# Mutational analysis of a minibinder against a Single Cache domain protein

The target was a Single Cache domain-containing protein from Thermodesulfobacteriota, and the binder was a helical miniprotein of 63 residues.

Target sequence, possibly one domain of the full protein: MKKAVLVLAIAVLFSFSHAHADDGKATPEDVYNLVLKAYEVIGTLGEESFPAFNDPKGEFVYKDTYVYVQRCPSEMMAHPFALDKLKGLDLDKKFEFNSRLCKASEQADGGWEQYYWPKPGETEPSRKVAYGIKVEGTPYTIFAGIYSDTAKIEELNKTLR

Starting binder: MPVSPGTYDVLLRRFLRVARENPGLSVDEHIEATRRSFVFRRFFGDDPEAAEAFLARFREVLQ

Modelled complex:
């Protein structure tokens, strides 16, 4: 009957609309959870943790965010998508933003900074805001970020106070 | 969930560094700054017994 077909169509529409609206976008809360999970893993395993960070389908890639690890300000230590390109480069010399990013991470509760970087699988840079925190007692700093044209660094850093 | 021994050591070293960078604070002021900090709250916010045990250890080391 026509009413039964309409009910089925409405239910399908709502299911697809909800899935499309929310899929794939990380929040600052997702970044905090992912970075602090990585913080615990590095605290436990040290450098033995890096293969887990290098896995593009691993635990440290979530929605459109991912963990990466530097020896700040110059060396990429782990990255799920770009390690091959970045390993061996002097990041401080190559990327003007990297000293700002690393300096933000030295704050007592870490910090957020903005830069431009391609999303995984893309060539065009997009605006990215990343949270970084130094792992005390090691040379390593852990980062993860979100792609956003509107997120304000000042407001994100205020939430750390 | 309990913080692992490795993470516990990293956190202790972190808050000791913060204390050394702020030498004008008293021991009590360092403890309260640590209690309020974002990192401390994320690791210990759901475990008040572990939180107080950590802060007691940190107080010992500050003295």

One side of the target site was helical, presenting Y32, L36 and Y39 beside the polar E40 and T44. The other was built from strand residues such as I133 and loops bearing A108 and the acidic D109 and E136. The binder approached mainly through helices 1 and 3. All structures and effects described here were predicted by a model, not measured, and real binding may differ.

Mutations always refer to the binder. Each mutant was made from, and compared with, the best design so far, called the working design.

## 1. G6T

G6T was strongly favored by the calculation and became the working design. In helix 1, glycine had grazed target G43, and threonine extended this light contact to target T44. Binder S37 gained a hydrogen bond to target D109, while binder S4 and T7 lost contacts with target T44 and Y39, respectively. These small exchanges do not explain so large an effect.

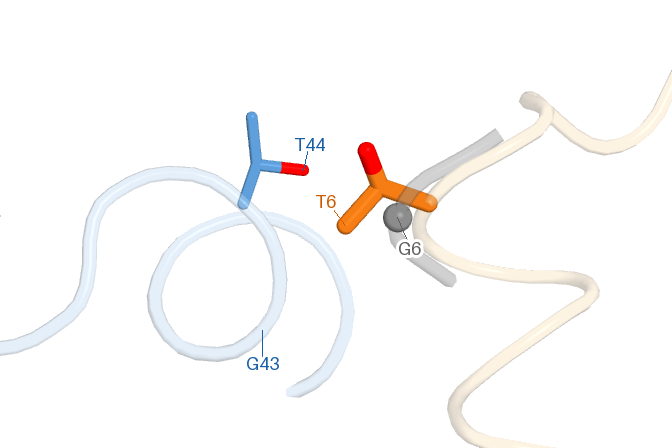
G6T beside target G43 and T44, with the old side chain in gray, the new one in orange and target residues in blue. These views use one predicted model apiece and draw its polar contacts as dashes; the description keeps to bonds found in a majority of the models.

## 2. R14V/V18R

R14V/V18R was expected to be a much weaker binder, and the model could not place it reliably. In helix 1, R14 had hydrogen-bonded to target Y39 and the backbones of A108 and K134, and formed a salt bridge with E136. Binder V18 had rested against target A108. Valine cannot supply those polar bonds, and arginine may have crowded position 18, but this mutant did not separate the effects.

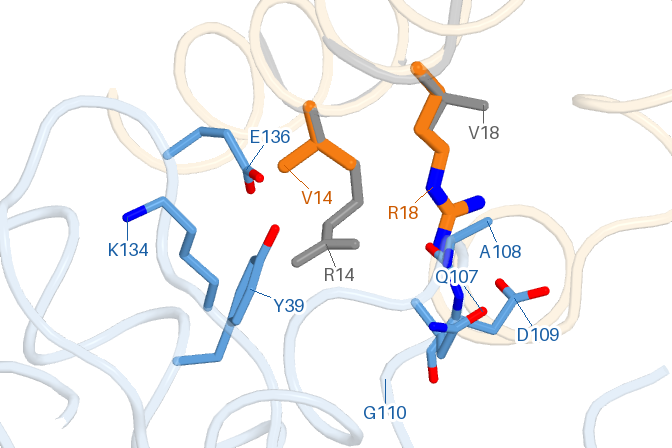
R14V/V18R laid onto the earlier design's pose, near target Y39, A108, K134 and E136.

## 3. R14E

The predicted effect of R14E was strongly negative, and no reliable binding mode emerged. Glutamate cannot donate hydrogen bonds to backbone carbonyls as arginine does. It would also bring negative charge close to target E136 and D109, so repulsion probably compounded the loss.

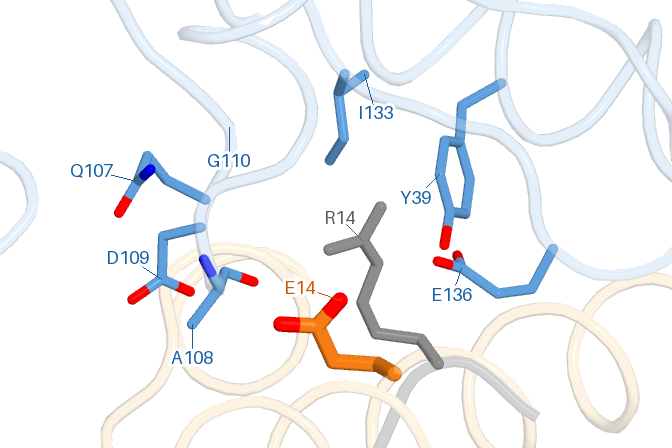
R14E superimposed on the earlier design's pose, among target Y39, A108, D109 and E136.

## 4. V10S/F15Y

V10S/F15Y outperformed the working design in silico, and both helix 1 mutations were carried forward. V10 had offered target Y39 only nonpolar contact. Serine kept contact with that residue while hydrogen-bonding to it and to the backbone of target E136. Binder Y15 brushed target D109, where F15 had had no steady partner. Binder S4 and T6 also gained hydrogen bonds to the target helix. The serine hydroxyl seems the likelier contributor, although neither mutation was tested alone.

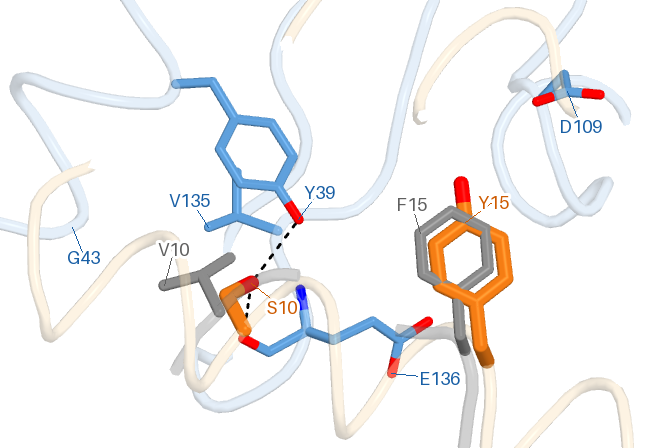
V10S/F15Y with target Y39, D109, V135 and E136.

## 5. E60A

E60A was neutral in the calculation and was not retained. Neither side chain at this helix 4 position made steady contact with the target, which probably explains the indifference.

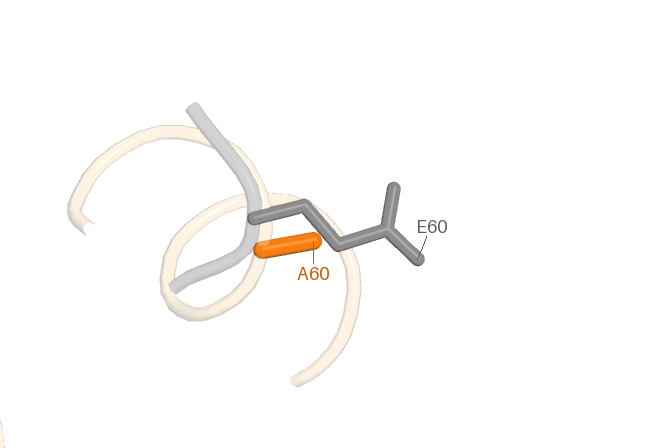
E60A, with no target residue near enough to be drawn.

## 6. T7K/F38V

T7K/F38V was predicted to destabilize the complex severely. In helix 1, lysine exchanged threonine's hydrogen bond to target E40 for a salt bridge. In helix 3, F38 had lain against target Y32, D109 and L160, whereas valine kept only the L160 contact and the backbone hydrogen bond to D109. Losing the broad aromatic surface was plausibly the greater cost, but T7K may have contributed.

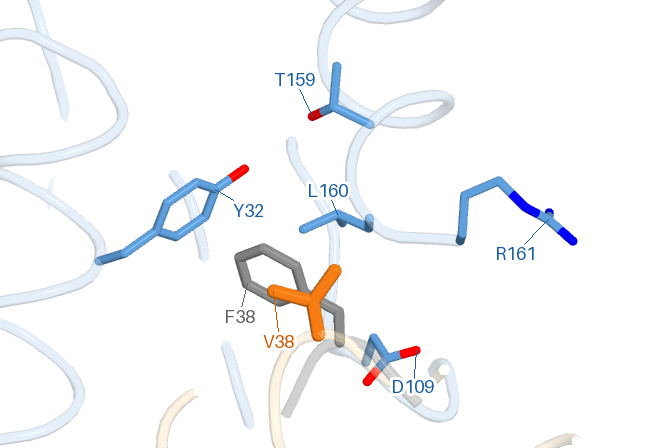
F38V near target Y32, D109 and L160.

## 7. S4R/V39L

S4R/V39L performed about as well as the working design in silico and was set aside. S4, in the loop before helix 1, had hydrogen-bonded to target E40, which arginine only skimmed. In helix 3, leucine preserved the backbone hydrogen bond from position 39 to target D109, but its packing moved from target D109 and I133 to L36. Either both mutations were tolerated or their effects cancelled.

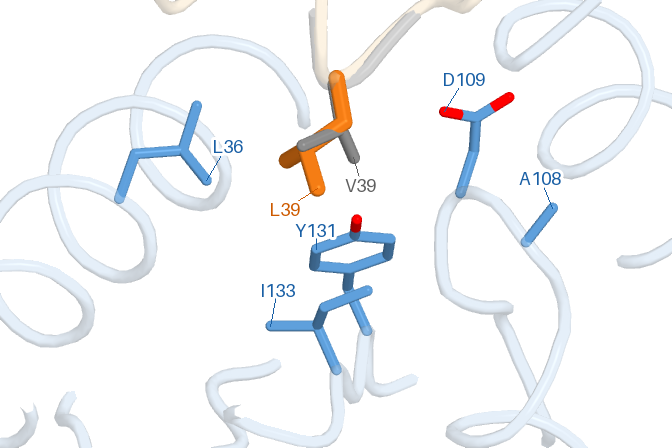
V39L among target L36, D109, Y131 and I133.

## 8. V39R

The calculation strongly disfavored V39R and gave no dependable placement for the binder. Valine had fitted against target I133 and D109, with its backbone bonded to the latter. A long, charged side chain probably could not be accommodated in this partly nonpolar space, even with an acidic residue nearby.

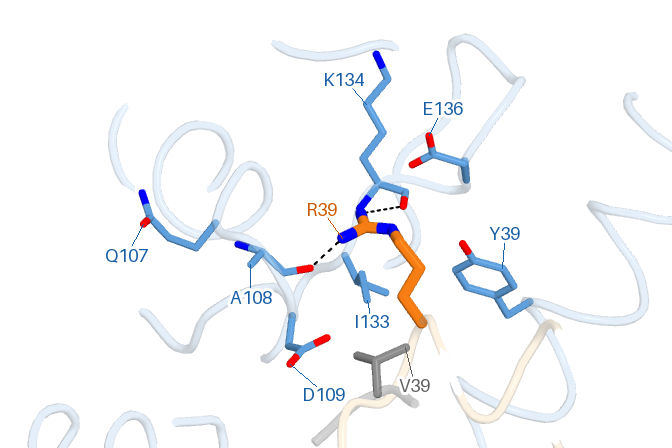
V39R with target Y39, D109, I133 and E136.

## 9. R13K/F43W

R13K/F43W left predicted binding essentially unchanged and was not kept. In helix 1, R13 had lain along target E136 and G137, which lysine reached only faintly. In helix 3, tryptophan covered target L36 and Y39 as phenylalanine had, suggesting that this patch accepts a larger ring without rewarding it.

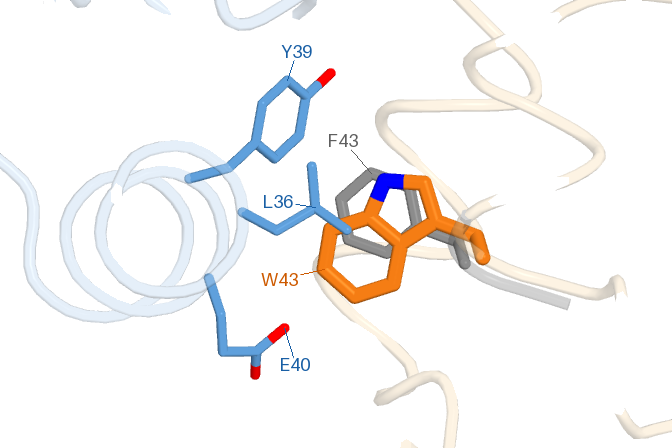
F43W beside target L36, Y39 and E40.

## 10. S4M/S10P

S4M/S10P underperformed by a wide margin in silico. Methionine lost the hydrogen bonds of S4 to target E40. Proline touched target Y39 and V135 but lacked serine's bonds to Y39 and the E136 backbone. Binder T6 and T7 also lost contacts. Because proline has no backbone amide hydrogen, it may have distorted helix 1, although its effect was not isolated.

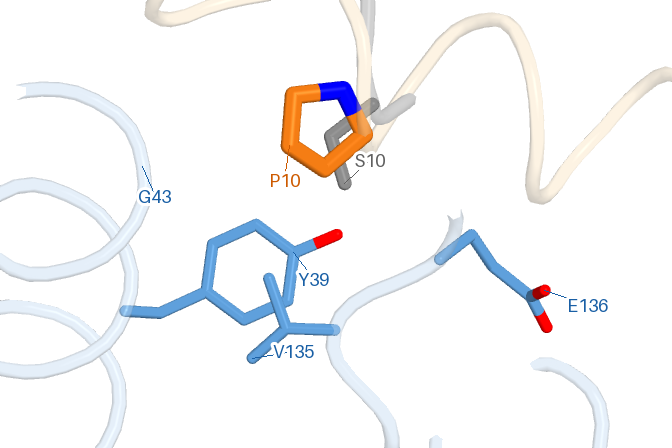
S10P near target Y39, V135 and E136.

## 11. S10N/S37R/F38L

The predicted effect of S10N/S37R/F38L was negative. Asparagine retained the bond to the target E136 backbone but lost target Y39, as did binder R14. At loop position 37, arginine replaced a hydrogen bond to target D109 with a salt bridge. Leucine still met target Y32 and L160, but its backbone bonded to L160 instead of D109. The losses around Y39 and D109 may have outweighed the new charge pair.

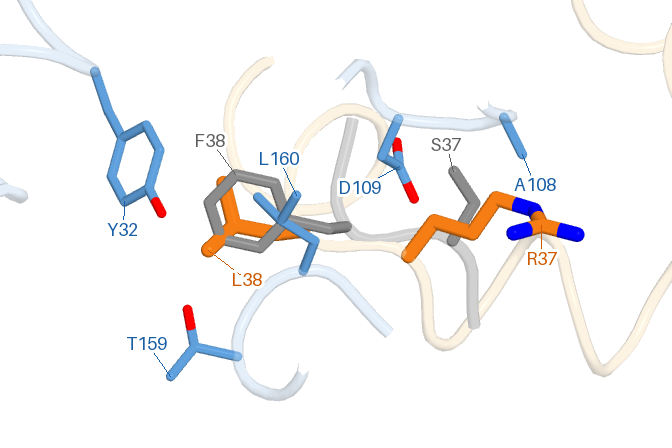
S37R/F38L with target Y32, A108, D109 and L160.

## 12. T6G/R13L/R42H

T6G/R13L/R42H was expected to be a stronger binder and became the working design. Restoring glycine removed a hydrogen bond to the target G43 backbone, and leucine kept contact with target E136 but not G137. In helix 3, histidine stayed against target L36 while giving up arginine's salt bridge to E29 and hydrogen bond to N33.

The gains lay elsewhere: binder S4 bonded to target T44, and binder L11 settled against target Y39. Helix 1 may have seated better, but the contacts do not fully explain the result or single out one mutation.

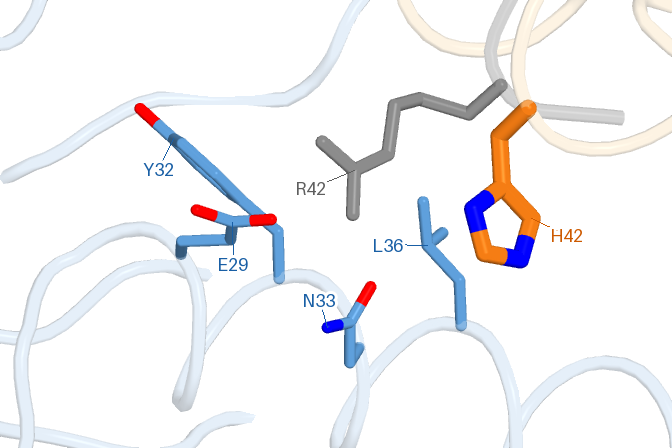
R42H beside target E29, Y32, N33 and L36.

## 13. R17H

The calculation was indifferent to R17H, so arginine stayed. From helix 1, R17 had formed a salt bridge with target E136 and a hydrogen bond to the E106 backbone. Histidine made only glancing contact with E136. The lost interactions may have been worth little, as is common where water competes for surface groups.

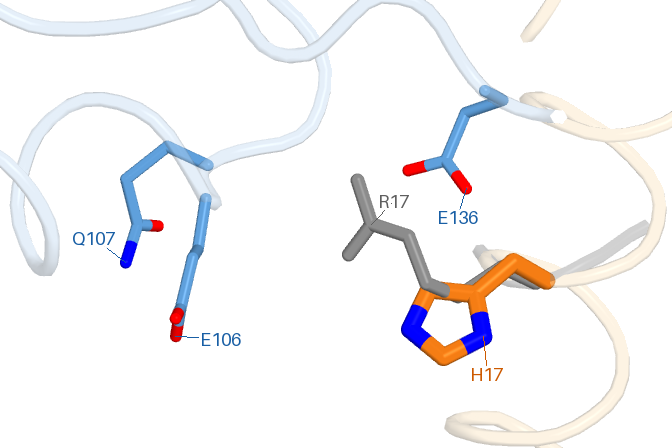
R17H near target E106, Q107 and E136.

## 14. S37R/F43Y

S37R/F43Y had no appreciable predicted effect and was not adopted. Arginine again paired with target D109, while tyrosine hydrogen-bonded to the target L36 backbone but lost the ring's contact with Y39. Binder L11 and V39 also lost nonpolar contacts, so gains and losses may have balanced. The result hints that S37R was not the main liability in mutant 11.

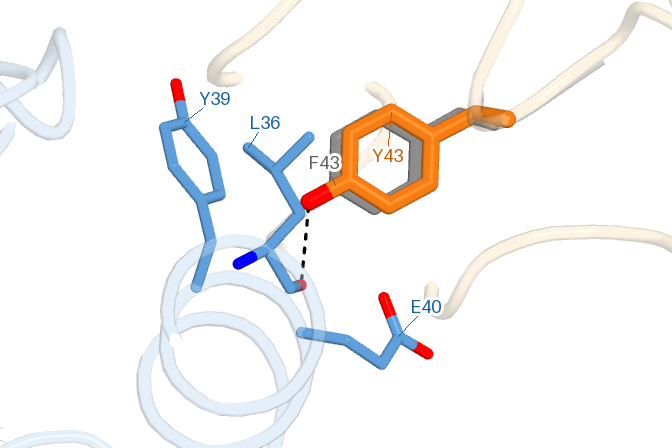
F43Y with target L36, Y39 and E40.

## 15. S4N

S4N roughly matched the working design in silico, and serine was retained. Like serine, asparagine hydrogen-bonded to target E40 and T44, although binder T7 lost its own bond to E40. Either small polar residue appeared to suit this loop position.

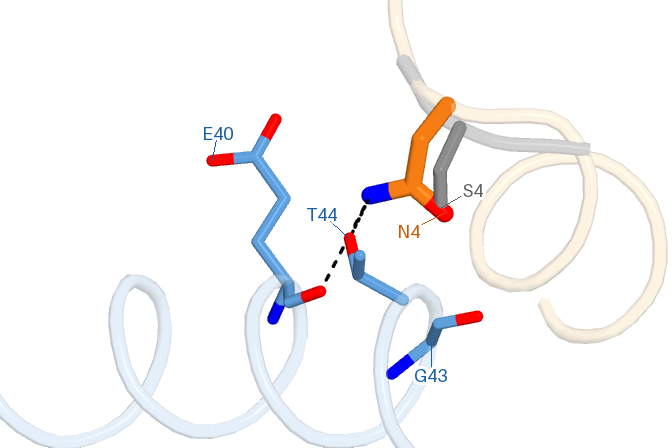
S4N beside target E40, G43 and T44.

## 16. R14G/F38I

R14G/F38I was predicted to destabilize the complex. Glycine removed the hydrogen bonds of R14 to target Y39, A108 and K134, and binder S10 also lost its bond to Y39. Isoleucine kept contact with target Y32 and L160 but shifted its backbone bond from D109 to L160. Either mutation could have been costly. Unlike the other R14 mutants, this one kept a defined binding mode, perhaps because glycine adds neither branching nor an opposing charge.

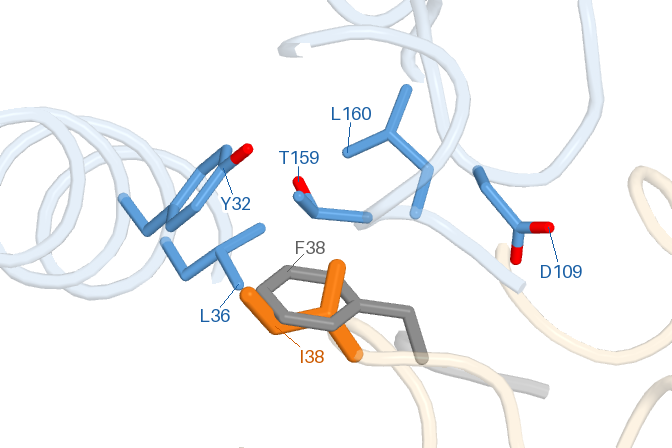
F38I among target Y32, L36, D109 and L160.

## The resulting design

The best design was mutant 12, which was expected to be a much stronger binder than the start. It differed from the start by V10S/R13L/F15Y/R42H, position 6 having returned to glycine.

Final binder: MPVSPGTYDSLLLRYLRVARENPGLSVDEHIEATRRSFVFRHFFGDDPEAAEAFLARFREVLQ

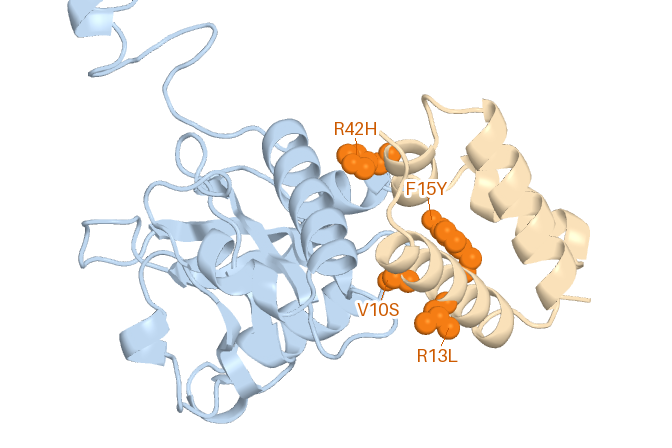
The final complex, with the target in pale blue, the binder in pale orange and side chains that differ from the start as orange spheres.

## What the target wants from a binder

On binder helix 1, the predictions favored arginine at position 14, reaching target Y39 and the backbones of A108 and K134. They also favored designs with a small hydrogen-bonding serine at position 10, between target Y39 and E136. Small polar residues at binder positions 4 and 7 complemented target E40 and T44.

On helix 3, the preferred side chains were nonpolar: phenylalanine at 38 against target Y32 and L160, valine or leucine at 39, and an aromatic ring at 43 over target L36. The backbone at binder positions 38 and 39 held target D109. Binder positions 13, 17, 37 and 42 appeared more permissive, and salt bridges at the rim were no dependable route to higher predicted affinity.

The calculations argued against replacing R14, especially with an acidic residue, and against arginine at 39. Proline at 10 and smaller aliphatic residues at 38 also looked unfavorable, although that evidence came only from combined mutations.